Replacing interface residues in a minibinder for a translationally-controlled tumor protein

The target is a putative translationally-controlled tumor protein from Oxymonadida.

Target sequence: MRIYKDIFTNDEMCSDAFPLKLISSVVMEIEAKMIKEGVGDIDIGANPSSEEAEDAIQDDVVMVNNVISVFHLQETPFDKKSFMTYIKAYMKRIKEYLEKNKPERVAGFMADIQDFVKDILKRFDDFQFFTGEQMDPEAGIAIMFYKEDGITPYFYFFRDGLKEEKY

Starting binder sequence: QKKRERLEKILMELLKLLIRLMMKRKMKKKGGKGNNGDDDEEEEEFYAWLIKELMKVMAKFMKELKKAQ

Computed backbone of the complex, before any changes:
């Protein structure tokens, strides 16, 4: 199992224990799911609908996003303007890191991140944004969205802002 | 020798990116408007910023290339 930590804060952001896909050279996609609070990662779909009618009055069940819960991600509000301020500073931090440590990555990073930022701005209202546990405003973020089903939450992460540790 | 070839390859890729971005920005201006126009302002600002940062990166690698002689 690999844990992905923010290169600047060491916050644990995600892991490959969740379905993981590389969307481009700069973006990792993680599939999350909604689970019952306090049940851990147990599948919530195991007969809640068949018993629902009698338990409808007992609405103390809280549904949480498993990735947010496990990694203690903290929601951060953005509008387009504050996001632009953030992403310029963040891309500059990552670019400078790559110049020193992985110079061959710089061109690919700048090319592919441009396309990703353009997509975020075009569909901005589709996204919710999260920091790591430390809430560092200059470190990496998780970007949550839903696909066609409107039910399954997904996260984008900036790959070049994460370092992996094996466990 | 290998370091110089590595830096030259990096600079070539950065130059290709610079040309692509400048052409995208020029085409956007000639087309006049996107579908709604509001997103064009943030996108144009981002392109302008990205081109400036790219030029700074290229200058740094050109300096490193001169040192690798």
């Amino acid at each position: 199992m690999r844990i992905y930590k923010d290169i600047f804060t060491n916050d644990e952001m995600c892991s490959d224990a969740f379905p993981l896909k590389l969307i481009s050279s700069v973006v990792m996609e993680i599939e999350a799911k909604m689970i019952k609070e306090g049940v851990g990662d147990i599948d919530i779909g195991a007969n809640p609908s068949s018993e629902e009618a009698e338990d409808a009055i007992q609405d103390d069940v809280v549904m949480v996003n498993n990735v947010i819960s496990v990694f203690h991600l903290q929601e951060t509000p953005f509008d387009k303007k504050s996001f632009m301020t953030y992403i310029k500073a963040y891309m500059k931090r990552i670019k400078e890191y790559l110049e020193k440590n992985k110079p061959e990555r710089v061109a690919g990073f700048m090319a592919d991140i441009q396309d990703f930022v353009k997509d975020i701005l075009k569909r901005f209202d589709d996204f919710q944004f999260f920091t790591g546990e430390q809430m560092d405003p200059e470190a990496g973020i998780a970007i949550m969205f839903y696909k066609e089903d409107g039910i399954t939450p997904y996260f984008y992460f900036f790959r070049d802002g994460l370092k992996e540790e094996k466990y | 020798q290998k370091k110089r070839e590595r830096l030259e390859k990096i600079l070539m890729e950065l130059l290709k990116l610079l040309i692509r971005l400048m052409m995208k920005r020029k085409m956007k201006k000639k087309g006049g408007k996107g579908n709604n126009g509001d997103d064009d302002e943030e996108e144009e600002e981002f392109y302008a910023w990205l081109i400036k940062e790219l030029m700074k990166v290229m200058a740094k690698f050109m300096k490193e290339l001169k040192k690798a002689q």

All structures and binding effects here are computed, and only experiments could confirm them.

The first step is F46W, and its predicted consequence is greatly weakened binding. In the starting design, the first incumbent, F46 of the binder's second helix rests against the target's M84, M91, Q114 and V117. With tryptophan there, the binder can no longer be placed reliably on the target. A plausible reading is that the larger double ring does not fit this mostly nonpolar site. The starting design stays.

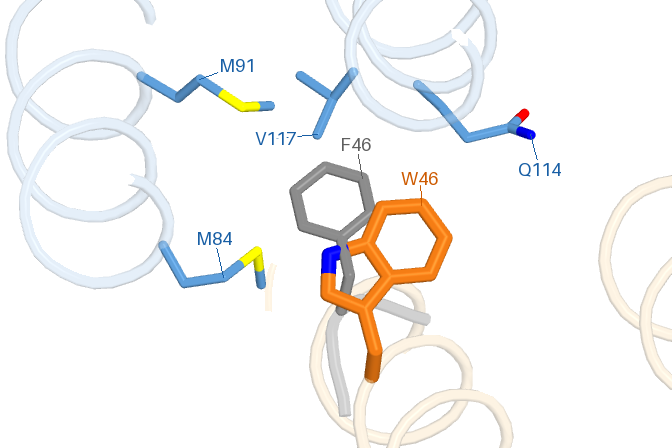
F46W overlaid on the incumbent's pose near target M84, M91, Q114 and V117, with the old side chain gray, the new one orange and target residues blue. The close-ups each come from a single predicted structure, whose polar contacts are dashed; some don't hold up in repeat predictions, and the text doesn't count them.

As for D39L with K60L, the binder ends up binding better in the prediction. Both replacements in the second helix trade a salt bridge for packing. D39 paired with the target's K80, whereas L39 lies against the target's L121; K60 paired with the target's E99, and L60 now leans on that same residue. Exposed salt bridges often contribute little because water competes for the charges, so covering nonpolar surface may be worth more here.

Elsewhere, binder Y47 gains a hydrogen bond to target K118 and binder V57 reaches target V106, while binder L21 loses touch with target Q114. The credit cannot be divided between the replacements, and both enter the new incumbent.

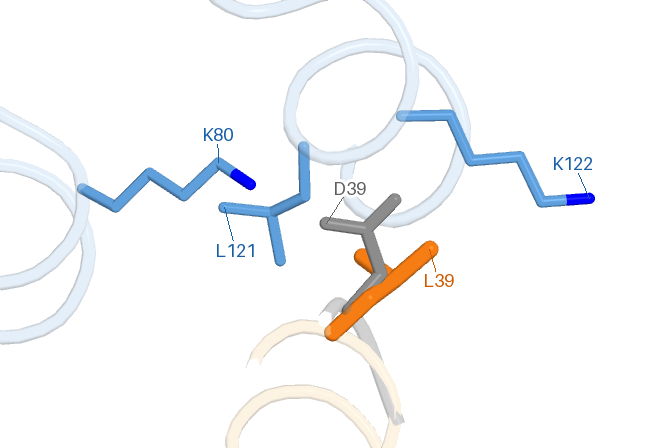
D39L with target K80, L121 and K122.

The predicted summary for F46Q with L60I is a large setback. The contacts of F46 with the target's M84, M91, Q114 and V117, and of L60 with its E99, give way to a complex with no dependable arrangement. Glutamine puts a polar amide among methionines and valine, which is probably costly. Isoleucine branches close to the backbone and suits a helix less well than leucine, so it may share the blame. Neither is kept.

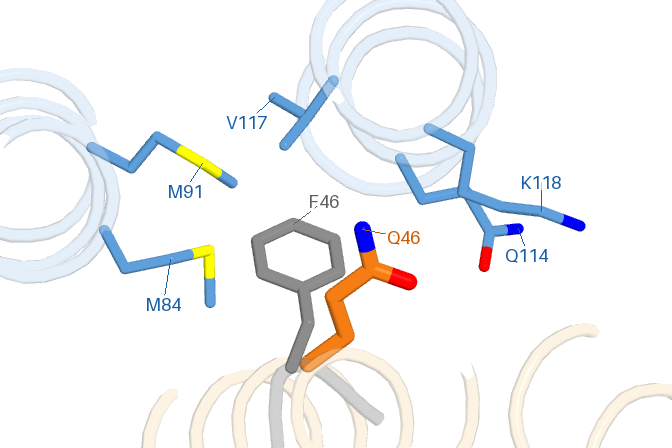
F46Q overlaid on the incumbent's pose, with target M84, M91, Q114, V117 and K118.

Upon W49F, the complex with the target is predicted to form more readily. The smaller ring, also on the second helix, touches the same target residues as tryptophan did, K88 and M91. Binder E45 gains packing against target M84, although binder Y47 loses its hydrogen bond to target K118. Phenylalanine seems large enough to cover the methionine and the lysine's hydrocarbon stem, and may let its neighbors settle closer. W49F joins the incumbent.

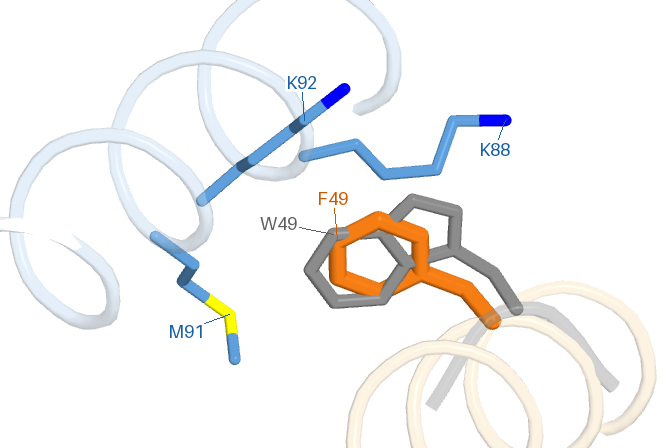
W49F with target K88, M91 and K92.

The computed consequence of R6K with E45T is weakened binding. On the binder's first helix, lysine keeps the salt bridge that R6 made with the target's E104 but loses the accompanying packing. On the second, E45 lay against the target's M84 and formed a salt bridge with its K88, while the shorter, uncharged threonine offers only a hydrogen bond to K88. These losses apparently outweigh the removal of a like-charge approach between binder K28 and target K118. The incumbent is unchanged.

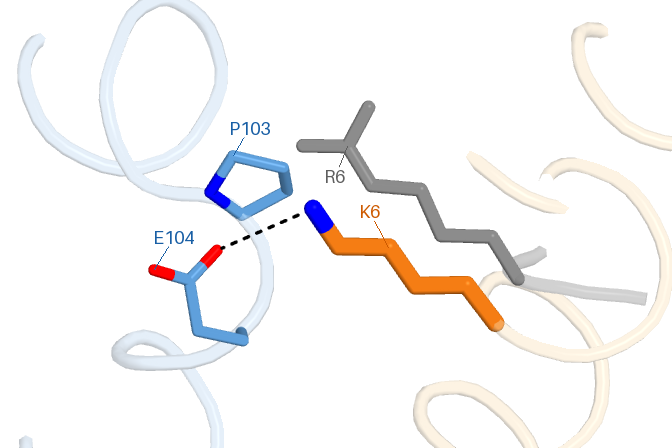
R6K with target P103 and E104.

As for I10V with K24T, the modelled binder ends up binding worse. Both positions are on the first helix. I10 touches the target's P103 and E104, but valine, one carbon smaller, reaches only E104. K24 by now merely grazes the target's Q114 and D115, and threonine makes no lasting contact. Thinner packing at the proline is a reasonable suspect, though losing a positive charge near D115 could also matter. The pair is dropped.

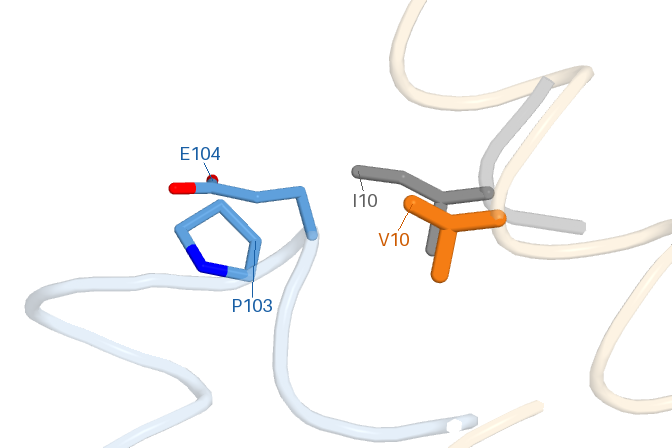
I10V with target P103 and E104.

The summary for V57S is a predicted improvement. V57, on the second helix, sat against the target's K95, E99 and V106, whereas serine forms hydrogen bonds with K95 and E99. Its small hydroxyl can both donate and accept such bonds, which probably suits a spot flanked by opposite charges better than valine's methyl groups do. The gain comes even though binder E43 loses its packing on target K118 and binder Y47 loses a hydrogen bond to target Q114. S57 is carried forward.

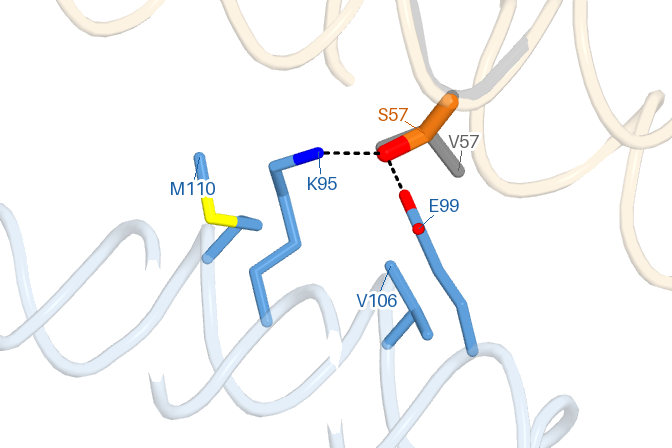
V57S with target K95, E99, V106 and M110.

Upon L17V with F46I, the complex is expected to form more readily. On the first helix, V17 retains leucine's contacts with the target's M110 and A111 and adds A107. On the second, I46 keeps the target's M84 and V117 but gives up M91 and Q114. Around them, binder L50 picks up target M91, binder L14 reaches target V106, and binder E43 again lies against target K118.

Smaller nonpolar side chains may allow both helices to seat more snugly, with neighbors taking over vacated surface. That would fit the earlier results with bulky tryptophan and polar glutamine at position 46, although this step isolates neither replacement. Both pass into the incumbent.

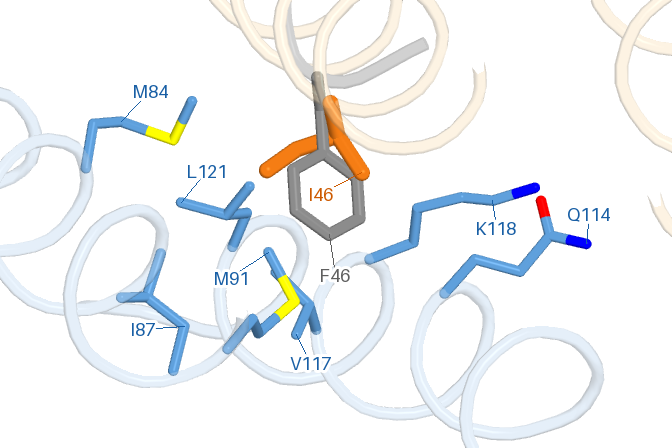
F46I with target M84, I87, M91, Q114, V117, K118 and L121.

The predicted consequence of E42D is preserved binding. E42, on the second helix, rests on the target's K80 and M84 and forms a salt bridge with K80. The shorter aspartate only brushes K80, M84 and L121, and the salt bridge from binder E43 to target K118 also disappears. That these losses cost so little suggests that the charge pairs at this end are dispensable. With nothing gained, the incumbent keeps E42.

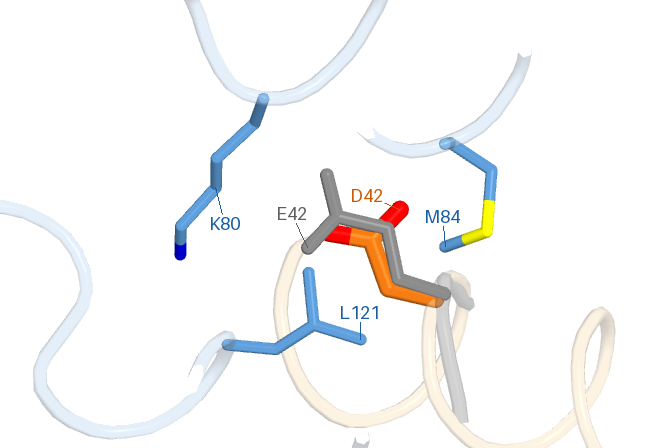
E42D with target K80, M84 and L121.

As for L54T, the binder is predicted to end up binding about as well as before. L54, on the second helix, packs against the target's M110, which threonine scarcely reaches. The binder's V17 and L50 also cover that methionine, perhaps making this contact redundant. L54 stays.

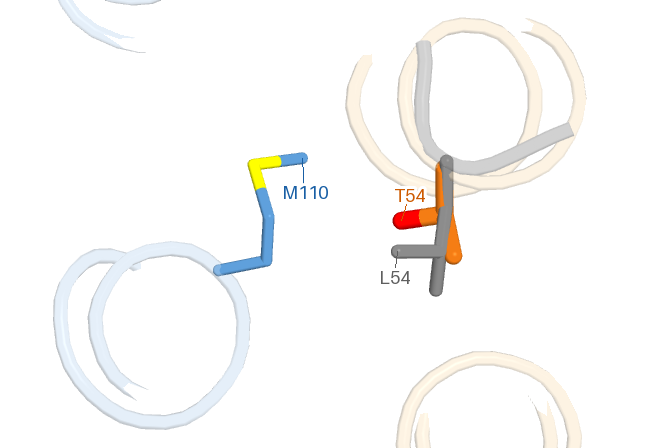
L54T with target M110.

The computed summary for K24R with G31A is a neutral change. Where lysine hardly met the target, arginine's longer reach gives a hydrogen bond to target Q114 and a salt bridge with target D115. Position 31, also on the first helix, has no stable target contact as either glycine or alanine. The new bonds may be offset by the cost of shedding water, or by the loss of binder Y47's hydrogen bond to target K118, which the incumbent had regained. Neither replacement is adopted.

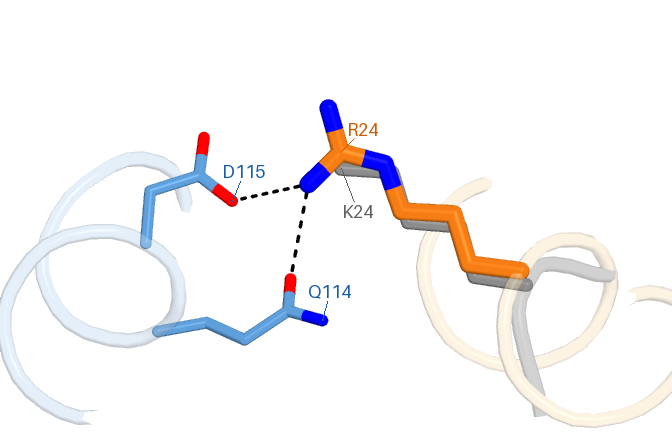
K24R with target Q114 and D115.

Upon F49Y with K56Y, the complex is predicted to form far less readily. In the incumbent, F49 covers the target's K88 and M91, and K56, further along the second helix, sits near the like charge of the target's K92. Removing that repulsion might seem helpful, yet the variant finds no well-defined position on the target. The added hydroxyl at 49 could be buried without a partner, or the ring at 56 could crowd the surface, but there are no trustworthy contacts to decide the matter. The incumbent stands.

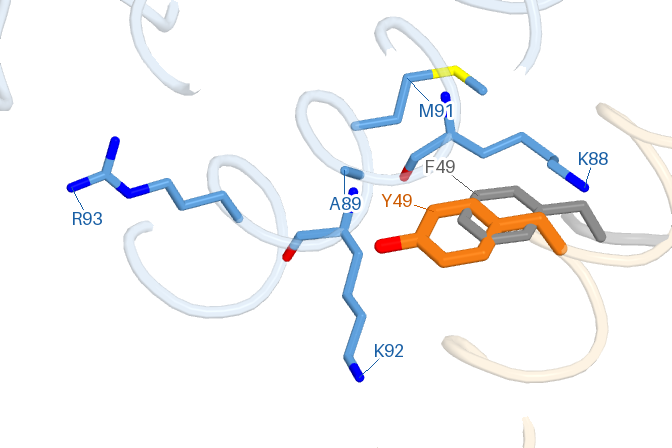
F49Y overlaid on the incumbent's pose, with target K88, A89, M91, K92 and R93.

The modelled consequence of K24N with E45R is sharply weakened binding, and the binder's placement becomes uncertain. K24 had only glancing contact with the target's Q114 and D115, but E45 lay against its M84 and K88 and paired with the lysine's charge. Arginine at 45 would turn that attraction into repulsion. This is the likelier cause and agrees with the setback involving E45T, though neither step changes position 45 alone. Both replacements are discarded.

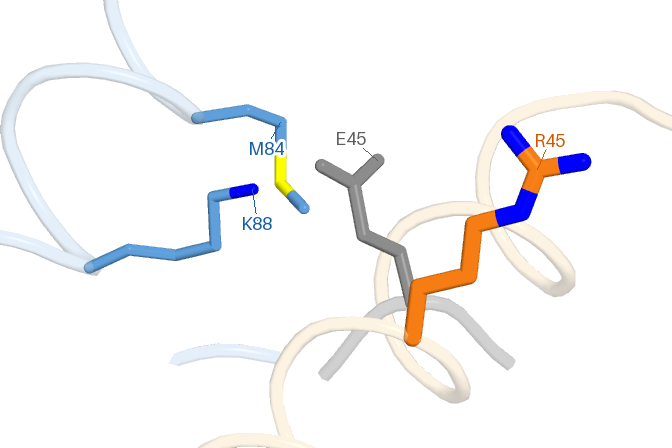
E45R overlaid on the incumbent's pose, with target M84 and K88.

As for M27A with A68L, the binder ends up with about the same predicted binding. Position 27 on the first helix and position 68 at the end of the second have no sustained contact with the target, before or after. Changing side-chain size away from the interface evidently matters little here, and the incumbent is retained.

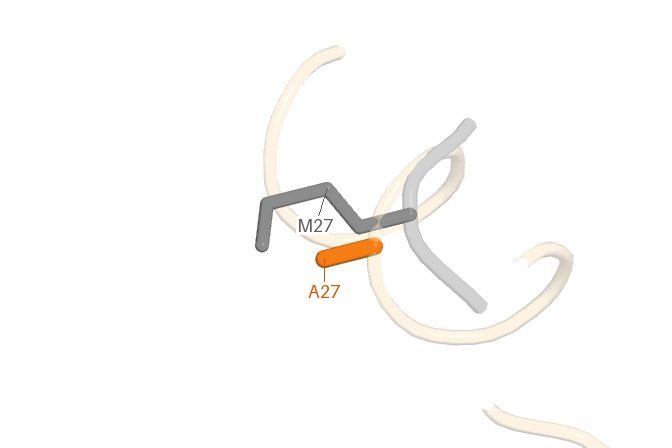
M27A, with no target residue near enough to be drawn.

The summary for I10V with L54F is a predicted setback. This time V10 keeps both of isoleucine's target partners, P103 and E104, and F54 touches target M110 as leucine did. The contact that goes is between binder V17 and M110, so the bulky ring may be displacing a neighbor. However, both steps containing I10V fare worse, and looser packing by valine remains possible even with the same partners. I10 and L54 stay.

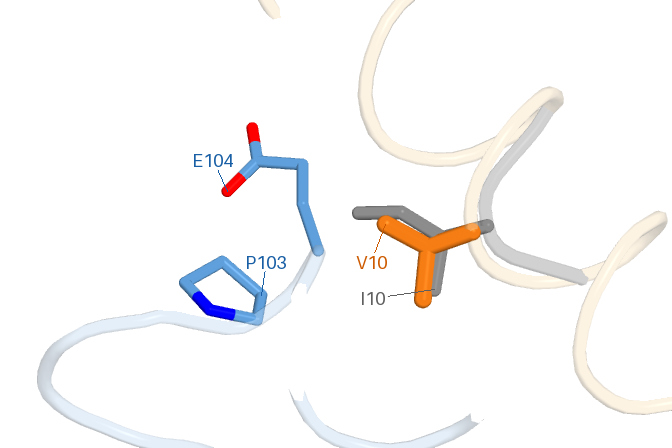
I10V with target P103 and E104.

Upon R6M with K24R, the complex is expected to form about as readily. Methionine gives up R6's packing and salt bridge with the target's E104 and just skims its P103. R24 again bonds to the target's Q114 and D115. A loss and a gain may cancel, but since K24R brought no clear benefit earlier, R6 may simply contribute little. That would point toward E45T as the cause of the setback it shared with R6K. The incumbent does not change.

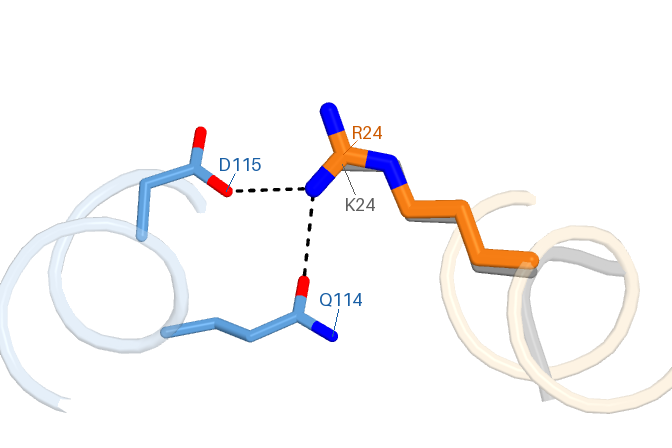
K24R with target Q114 and D115.

The predicted consequence of K24R with E42D is preserved binding. R24 once more makes its hydrogen bond to target Q114 and salt bridge with target D115. D42 rests on target M84 but loses target K80, and binder E43 loses its salt bridge with target K118. As in the earlier steps with these replacements, shuffling peripheral charge pairs appears to make little difference, and the pair is not kept.

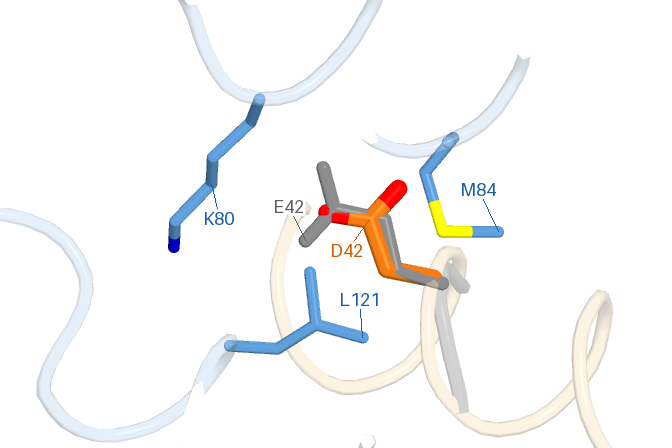
E42D with target K80, M84 and L121.

The best design overall is therefore the incumbent carrying L17V, D39L, F46I, W49F, V57S and K60L. It is predicted to bind far better than the starting design, and its interface is modelled with confidence.

Final binder sequence: QKKRERLEKILMELLKVLIRLMMKRKMKKKGGKGNNGDLDEEEEEIYAFLIKELMKSMALFMKELKKAQ

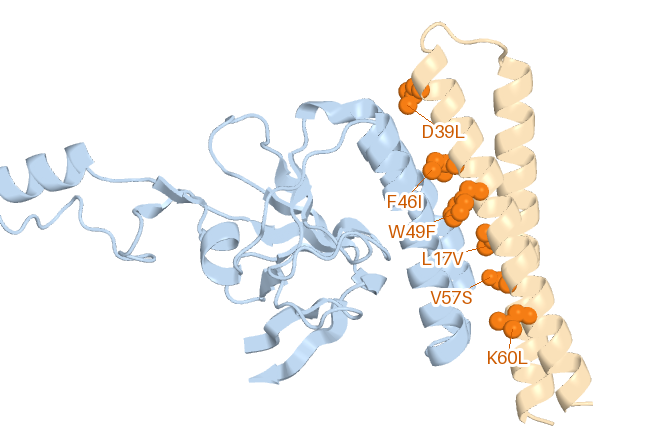
The whole final complex, with the target pale blue, the binder pale orange and side chains that differ from the start as orange spheres.

The predictions favor a binder that covers the target's helical surface around M84, M91, A107, M110 and V117 with nonpolar side chains of moderate size. Binder I46, F49 and L50 serve this role on the second helix, with L14 and V17 on the first, and I10 is best left against target P103 and E104. Leucines at binder 39 and 60, favored as a pair, extend the packing to target L121 and E99. The favored polar choices are a small hydroxyl at 57, between target K95 and E99, and probably an acidic residue at 45, facing target K88.

The predictions argue against tryptophan at binder 46 or 49. With less certainty, because these replacements came in pairs, they also disfavor a polar residue at 46, a positive charge at 45, a smaller side chain at 10, an aromatic ring at 54, and tyrosines at 49 and 56 together. Salt bridges from binder 24 and 42, and probably 6, appear optional, so the fit of the nonpolar side chains deserves attention before any extra charge pair.